Reading the interface of a minibinder for a RAMA domain-containing protein

A phenylalanine projects from one helix of our target, a RAMA domain-containing protein, and the second and third helices of a 68-residue minibinder close over it. Around it spreads a hydrophobic surface, with a polar, charged patch nearby. None of these binders has been made or assayed, so every structure and every effect on binding is a prediction.

Target sequence: MYYWDNNRTGRFMETSELTLLDLQNFLGSLKNHVRSEVEKYVDKRAEEVKNEVVTYIVYKVLNNMLGNKPPVTSEVNKSDEVIQVDDDGLTQNEEVIKALFIGKTLVWDRPNSGQKYEVRVEGVDKFVDNKTGKVIEAKSLSKACIILAGGGSYNGWDCFKVCLNPEEGLRTLSYHRAKFLSAQNSNV

Starting binder: SAEDVREYFENQFSYIEALLELARENGGSTKLMLMALQTMLSVAEKADKVLGTGGFFRNMFDDHFINR

Predicted starting complex, target first:
């Protein structure tokens, strides 16, 4: 299956008169609220990790100061076994990369910084910087962006563009993904 | 990890945005709009599960599309 499918019953297909405006308005609200809750989640995890590190350092320092009986090593509480992000999303992205982008050169143009990056896709998790010839130590396009830019937070599917159809020109990877997955649905 | 959670949701938003862009380019295709709607429902339910929001996002979806 090459498209996102959450196995919902489709009971909302009978909702009449959906408009692009309705969908865009909800997407805006969804993005805002999800981003807010994600930042709360991230902040909570960062504080928990910090407290675990402080606790570990305190125990390590106290053991050194009080003598050398090897202590029970206080394991810093592992902050996250966490989230099992839905594997279907990751599998879908890998299928798109395999189908569309292997052997292609992706372009990320950052006009504000004047930086322009070219990345050759050699595998679903293998990306090569064309300027250096070196494999980027990233397993995802977003992480590749972070490494190339030297920090920050990026969505690689929006940052990178490629021309797969000369009539369309350069389009984001997200555009190509949506087009590819929607075409697969035509056989239903 | 916490960063993986952020990446997942931003990836889903990027996909939905592209579906809506395609729908606009294709005269408001009902198929593409229904795919976007279904994906937004899936994201809302995933957000409730992952972020522990007690059904807030599913209620937000229902309030917008069902309980107009």
């Amino acid at each position: 299956m090459y498209y996102w499918d959450n196995n919902r019953t489709g009971r909302f297909m009978e909702t009449s008169e959906l408009t692009l405006l309705d969908l865009q308005n909800f997407l805006g609200s969804l993005k805002n609220h999800v981003r807010s809750e994600v930042e709360k989640y991230v902040d909570k995890r960062a504080e928990e990790v910090k407290n675990e590190v402080v606790t570990y350092i305190v125990y390590k320092v106290l053991n050194n100061m009080l003598g050398n009986k090897p202590p029970v090593t206080s394991e810093v509480n592992k902050s996250d076994e966490v989230i099992q992000v839905d594997d279907d999303g990751l599998t879908q992205n890998e299928e798109v990369i395999k189908a569309l982008f292997i052997g292609k050169t992706l372009v990320w143009d950052r006009p504000n910084s004047g930086q322009k990056y070219e990345v050759r896709v050699e595998g679903v998790d293998k990306f090569v910087d064309n300027k250096t010839g070196k494999v980027i130590e990233a397993k995802s396009l977003s992480k590749a962006c972070i490494i190339l830019a030297g920090g920050g937070s990026y969505n690689g599917w929006d940052c990178f563009k490629v021309c797969l159809n000369p009539e369309e020109g350069l389009r984001t990877l997200s555009y190509h993904r949506a087009k590819f997955l929607s075409a697969q649905n035509s056989n239903v | 990890s916490a960063e993986d959670v952020r990446e997942y949701f931003e990836n889903q938003f990027s996909y939905i945005e592209a579906l809506l862009e395609l729908a606009r380019e294709n005269g408001g295709s009902t198929k593409l709009m229904l795919m976007a709607l279904q994906t937004m429902l899936s994201v809302a339910e995933k957000a409730d599960k992952v972020l522990g929001t007690g059904g807030f996002f599913r209620n937000m979806f229902d309030d917008h599309f069902i309980n107009r």

That phenylalanine is the target's F26. Each round mutates the binder and compares the result with the parent sequence, the best design up to that point.

1. Q: What does A18P do in the binder's first helix? A: It is predicted to be harmless. The alanine rests on the target's S174, and the proline touches both S174 and Y175. Binder S14 loses a backbone hydrogen bond to S174, so gains and losses may offset each other. Proline often disrupts helices, yet the parent sequence and this variant come out about level, and the parent stays.

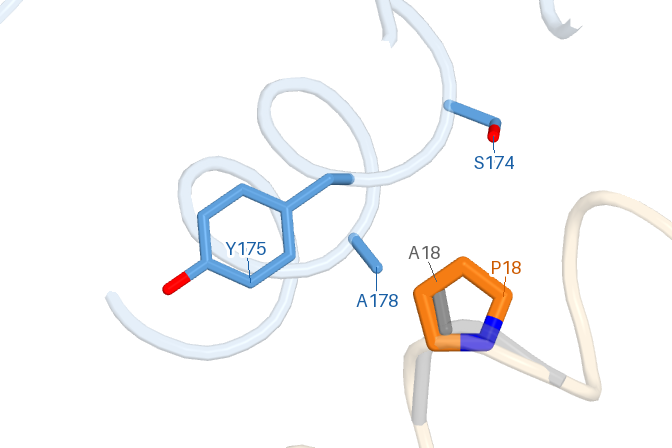
A18P beside target S174, Y175 and A178, with the old side chain in gray, the new one in orange and target residues in blue. Here and below, any dashes link polar atoms that lie close in one sampled model; some don't hold up in repeat predictions, and the text doesn't count them.

2. Q: How do F9T, L20F, R24F and F57Y fare together? A: They are expected to hurt badly, and no reliable complex emerges. In the parent, binder F9 covers target V34 and V38, while F57 lies against L30, H33, V34 and E37. Binder L20 and R24 meet the target's stretch from L20 to Q24. Making two buried rings smaller or more polar could be costly, but no single mutation can be blamed.

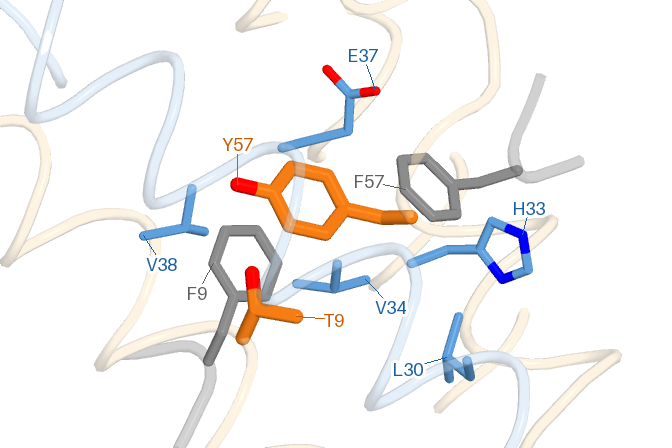
F57Y and F9T superimposed on the parent's pose, near target L30, H33, V34, E37 and V38.

3. Q: What follows from E25W, also in helix 1? A: No real change is predicted. The glutamate forms a salt bridge with target R171 and a hydrogen bond to Y175; tryptophan gives up both and leans on R171. An aromatic ring can pair well with arginine, which may compensate. The parent is kept.

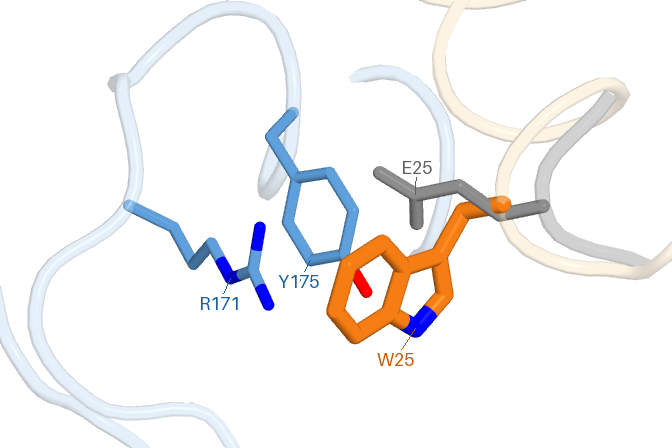
E25W with target R171 and Y175.

4. Q: And if S1Y, E10Q, S14L and E45W arrive at once? A: The set is predicted to be very harmful, leaving no trustworthy pose. Binder S1 and E45 have little or no contact in the parent, but E10 pairs with target R35, and S14 hydrogen-bonds to D158 and S174. Glutamine lacks the charge and leucine the hydroxyl, so those are plausible suspects.

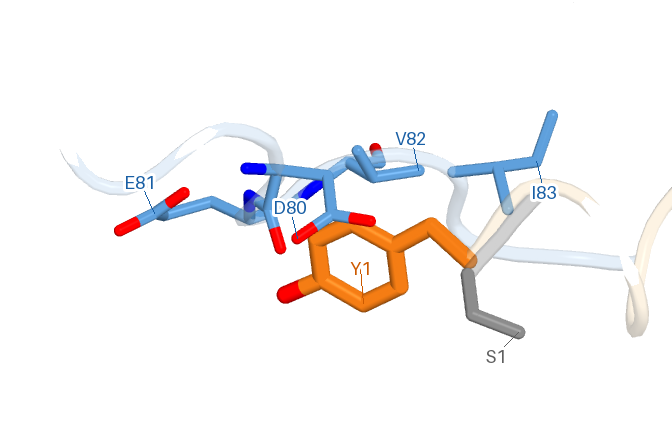
S1Y overlaid on the parent's pose, beside target D80, E81, V82 and I83.

5. Q: Where do A2G, E21R, A23E and L32V take us? A: To a variant expected to hurt greatly, with its placement uncertain. Binder A2 sits against target V42 and R45, and E21 pairs with R171; A23 and L32 only graze the target. Arginine at 21 might repel R171, and glycine and valine suit helices less well than the residues they replace. The causes cannot be separated.

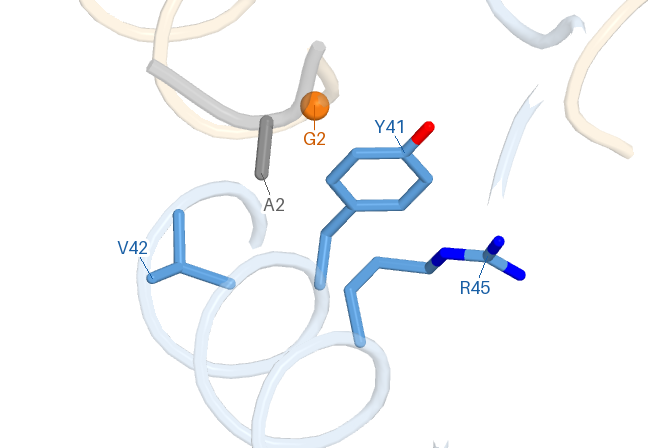
A2G placed on the parent's pose, with target Y41, V42 and R45.

6. Q: What happens with V50F in helix 2? A: Its predicted effect is neutral. The valine just brushes target Y41, whereas the longer phenylalanine reaches I83. A hydrophobic contact at this rim apparently adds little, and the parent stands.

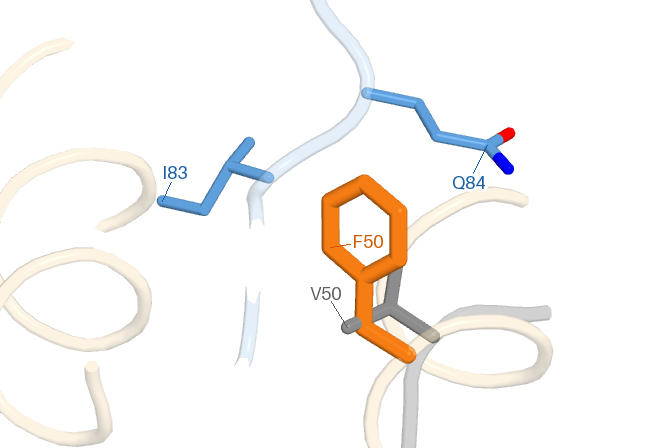
V50F near target I83 and Q84.

7. Q: How about L37M, in the middle of that helix? A: This mutation is predicted to be harmless, without helping. Leucine touches target L23, and flexible methionine extends to W4, M13 and L18 as well. Meanwhile binder E21 loses its salt bridge to R171, perhaps cancelling the gain. We keep leucine.

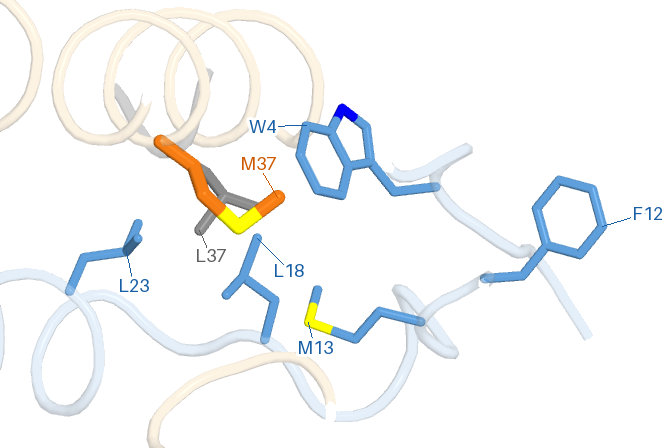
L37M among target W4, F12, M13, L18 and L23.

8. Q: What comes of A18S, M35K, Q38E and I66F? A: Together they are expected neither to help nor to hurt. Binder S18 adds hydrogen bonds to target S174 and the Y175 backbone, E38 reaches W4, and F66 spreads across W4, N6, R11, F12 and M13. K35, however, gives up the methionine's packing against S182. More contacts need not mean a better design, and the parent remains.

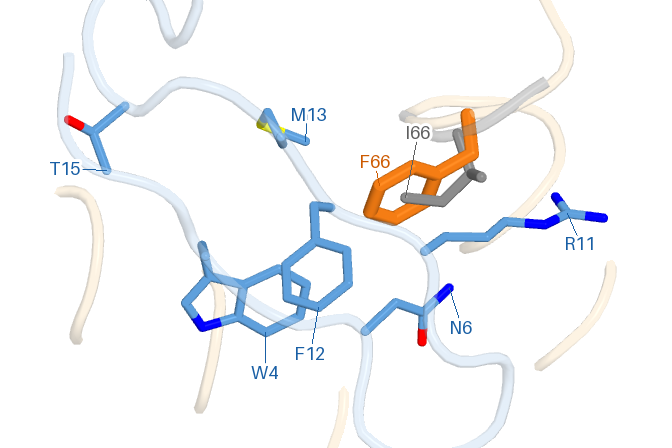
I66F with target W4, N6, R11, F12, M13 and T15.

9. Q: What is the effect of F9Y, L22N, L41F and F65I? A: Severe harm is predicted, and the binder finds no dependable pose. In the parent, binder F9 covers target V34 and V38, L22 lies on Y175, A178 and K179, and F65 contacts L18, L23 and F26. L41 has no steady partner. Added polarity at 9 and 22, or less bulk at 65, could each spoil hydrophobic packing.

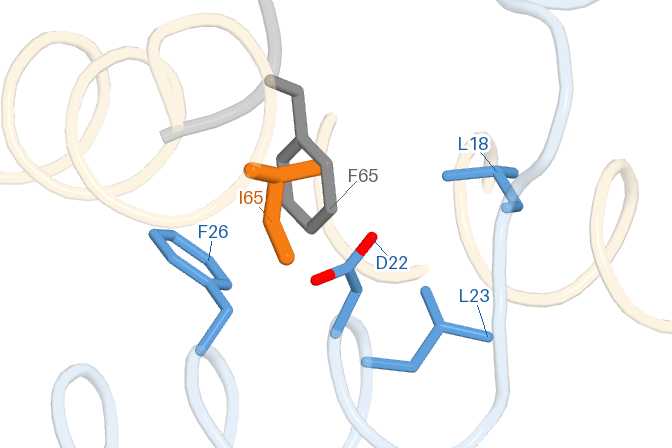
F65I set on the parent's pose, by target L18, D22, L23 and F26.

10. Q: What does S42A do in helix 2? A: It is predicted to be very harmful, with no convincing complex. This serine makes no lasting contact with the target, and alanine normally suits a helix, so the contacts do not explain the result. Serine stays.

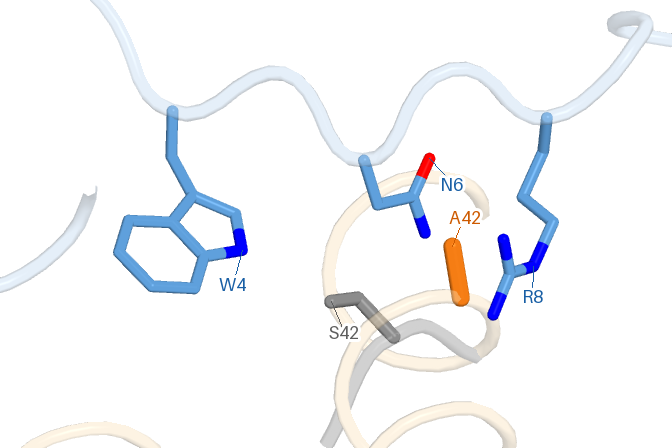
S42A superimposed on the parent's pose, with target W4, N6 and R8.

11. Q: How does the binder take E7D, I16L, L32N and L51F? A: The combination is predicted to be harmless. The shorter D7 lets go of target S140 and S142, while N32 gains a hydrogen bond to S182. Binder L16 still meets L27, and F51 retains E37, V38 and Y41. Those hydrophobic swaps preserve their partners, which may explain the tolerance. Nothing is carried forward.

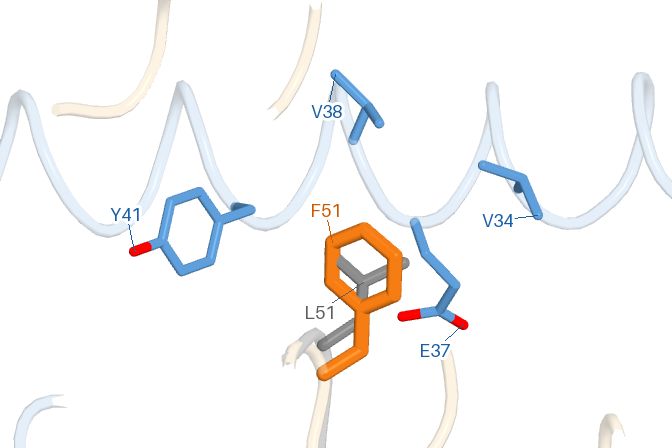
L51F against target V34, E37, V38 and Y41.

12. Q: What about D4Y, S14T, Y15F and R24F? A: These are expected to hurt a great deal, and the pose becomes unreliable. The parent's D4 skims target V85, its Y15 lies on R177, A178 and L181, and its R24 touches L20. Threonine keeps the hydroxyl of binder S14, but its extra methyl might crowd target D158 and S174. That would fit round 4, though neither round isolates position 14, and R24F also appears in round 2.

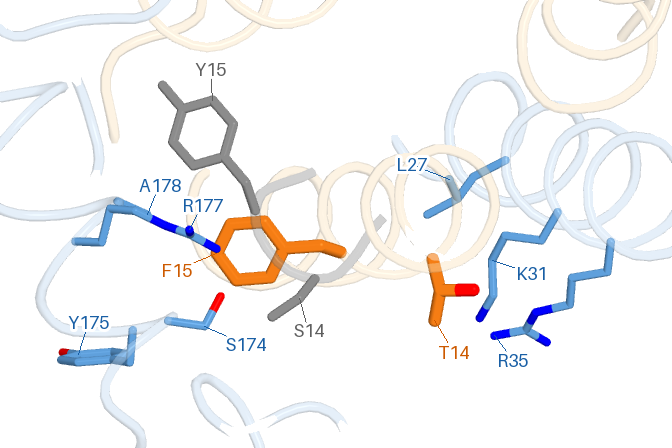
Y15F and S14T overlaid on the parent's pose, near target K31, R35, S174, R177 and A178.

13. Q: What does I16V do by itself? A: The prediction is essentially unchanged. Valine touches target L27 just as isoleucine does, and as leucine does in round 11. Position 16 seems to accept aliphatic side chains of differing shape, and the parent keeps isoleucine.

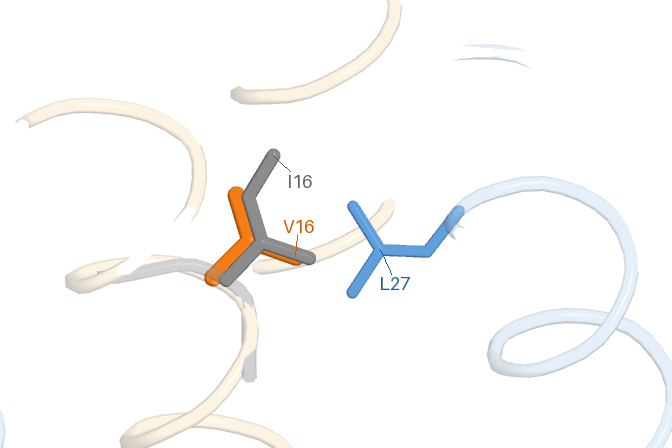
I16V next to target L27.

14. Q: And R58K, in helix 3? A: It is expected to be harmless. The arginine has no persistent target contact, and the lysine ends up near the similarly charged target R11. Solvent may screen that repulsion. The parent is unchanged.

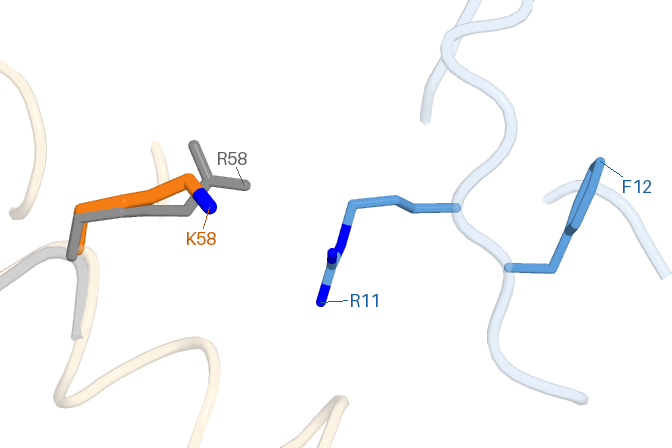
R58K near target R11 and F12.

15. Q: What happens with N11D in helix 1? A: It is predicted to be very helpful. The asparagine hydrogen-bonds to target R177. Aspartate, almost the same shape, keeps the backbone hydrogen bond, forms a salt bridge with R177 and adds a hydrogen bond to N93. Elsewhere, binder L34 picks up V188. A negative charge beside the arginine is the likely source of the gain, and this variant becomes the parent sequence.

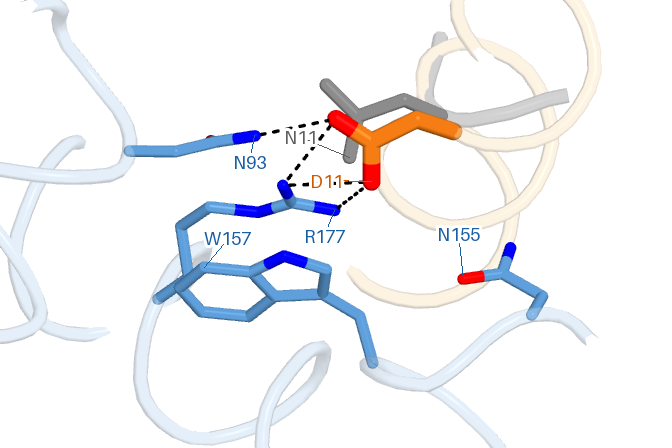
N11D with target N93, N155, W157 and R177.

16. Q: On that parent, how do A2S, Y15D, M33F and F57Y perform? A: They are expected to hurt substantially. Binder D15 abandons target R177, A178 and L181 for R171 and T172, and neighbouring S14 loses its hydrogen bonds to D158 and S174. S2 keeps its partners, F33 trades T19 for L18, and Y57 hydrogen-bonds to H33 but leaves E37. Disruption around binder positions 14 and 15 looks the likeliest cause, although F57Y is also present in round 2. The variant is dropped.

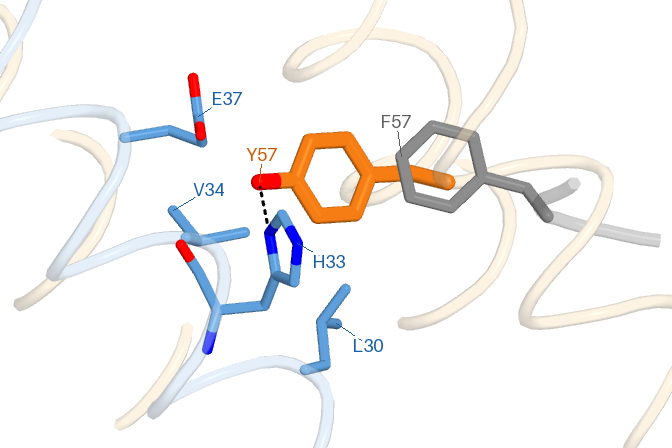
F57Y beside target L30, H33, V34 and E37.

17. Q: What results from F13G, L51M, F65H and R68W? A: A large loss in binding is predicted. Glycine strips away the ring that covers target L30, K31 and V34, and histidine fails to hold the contacts of binder F65 with M13, L18, L23 and F26. M51 keeps the leucine's partners, and position 68 makes only glancing contact either way. The two lost phenylalanines probably matter most, and the parent retains them.

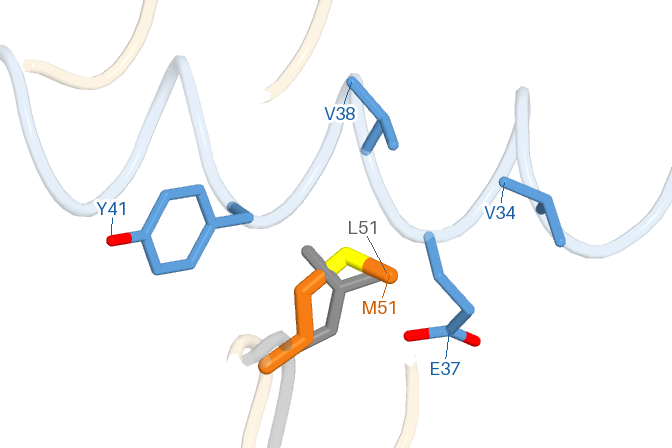
L51M with target V34, E37, V38 and Y41.

18. Q: What do Q12E, L37F, H64F and I66L do together? A: They are predicted to be helpful. Binder E12, where glutamine had no steady partner, takes over the salt bridge to target R177, while D11 gains a hydrogen bond to N155. F37 extends from W4 and L23 to M13 and L18. F64 loses the histidine's hydrogen bond to the D22 backbone but packs against D22 and F26, and L66 adds M13 and a backbone hydrogen bond to R11. Methionine at 37 reaches the same partners in round 7 without benefit, so we cannot credit F37 alone. All four mutations are kept.

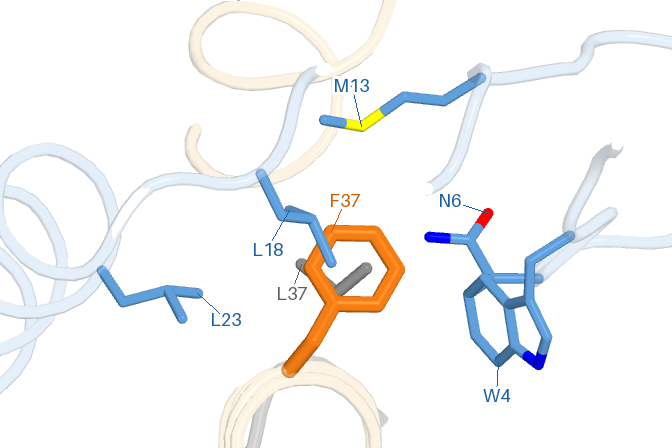
L37F among target W4, N6, M13, L18 and L23.

The best design overall carries N11D, Q12E, L37F, H64F and I66L. It is predicted to bind far better than the start, with a confidently modelled interface.

Final binder: SAEDVREYFEDEFSYIEALLELARENGGSTKLMLMAFQTMLSVAEKADKVLGTGGFFRNMFDDFFLNR

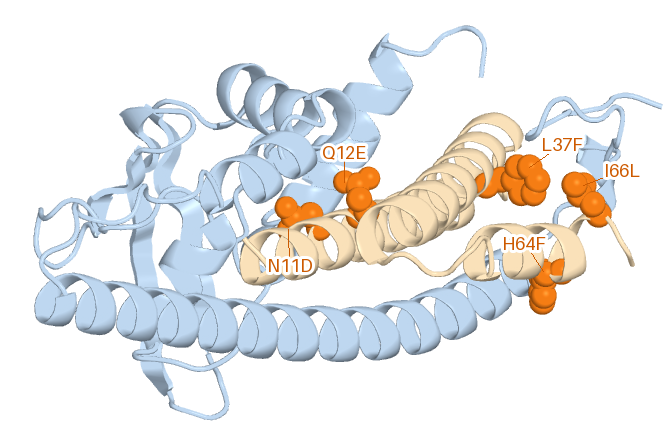
The whole final complex, with the target pale blue, the binder pale orange and the side chains that differ from the start as orange spheres.

So what does this target want? The predictions favor negative charge near its R177 and N93. Aspartate at binder position 11 is the one gain traced to a single mutation, and the final design places glutamate at 12 beside it. Nearby, they favor keeping binder E10 against target R35, a small hydrogen-bonding S14 against D158 and S174, and the ring of Y15 over R177, A178 and L181.

They also favor broad hydrophobic cover. Binder F9, F13 and F57 lie along the target helix from L30 to V38, while F37, M40, F64 and F65 cover the surface around target L18, L23 and F26. Binder L22 does the same job at Y175 and A178.

Binder positions 16, 18, 25, 50, 51 and 58 tolerate the substitutions tried, with no predicted gain. The changes to avoid are shrinking the buried aromatics or making them polar, enlarging S14, and reversing the charge of E21 near target R171, though all of these warnings are inferred from combined mutations. Alanine at binder position 42 is disfavored on its own, for reasons the interface does not reveal.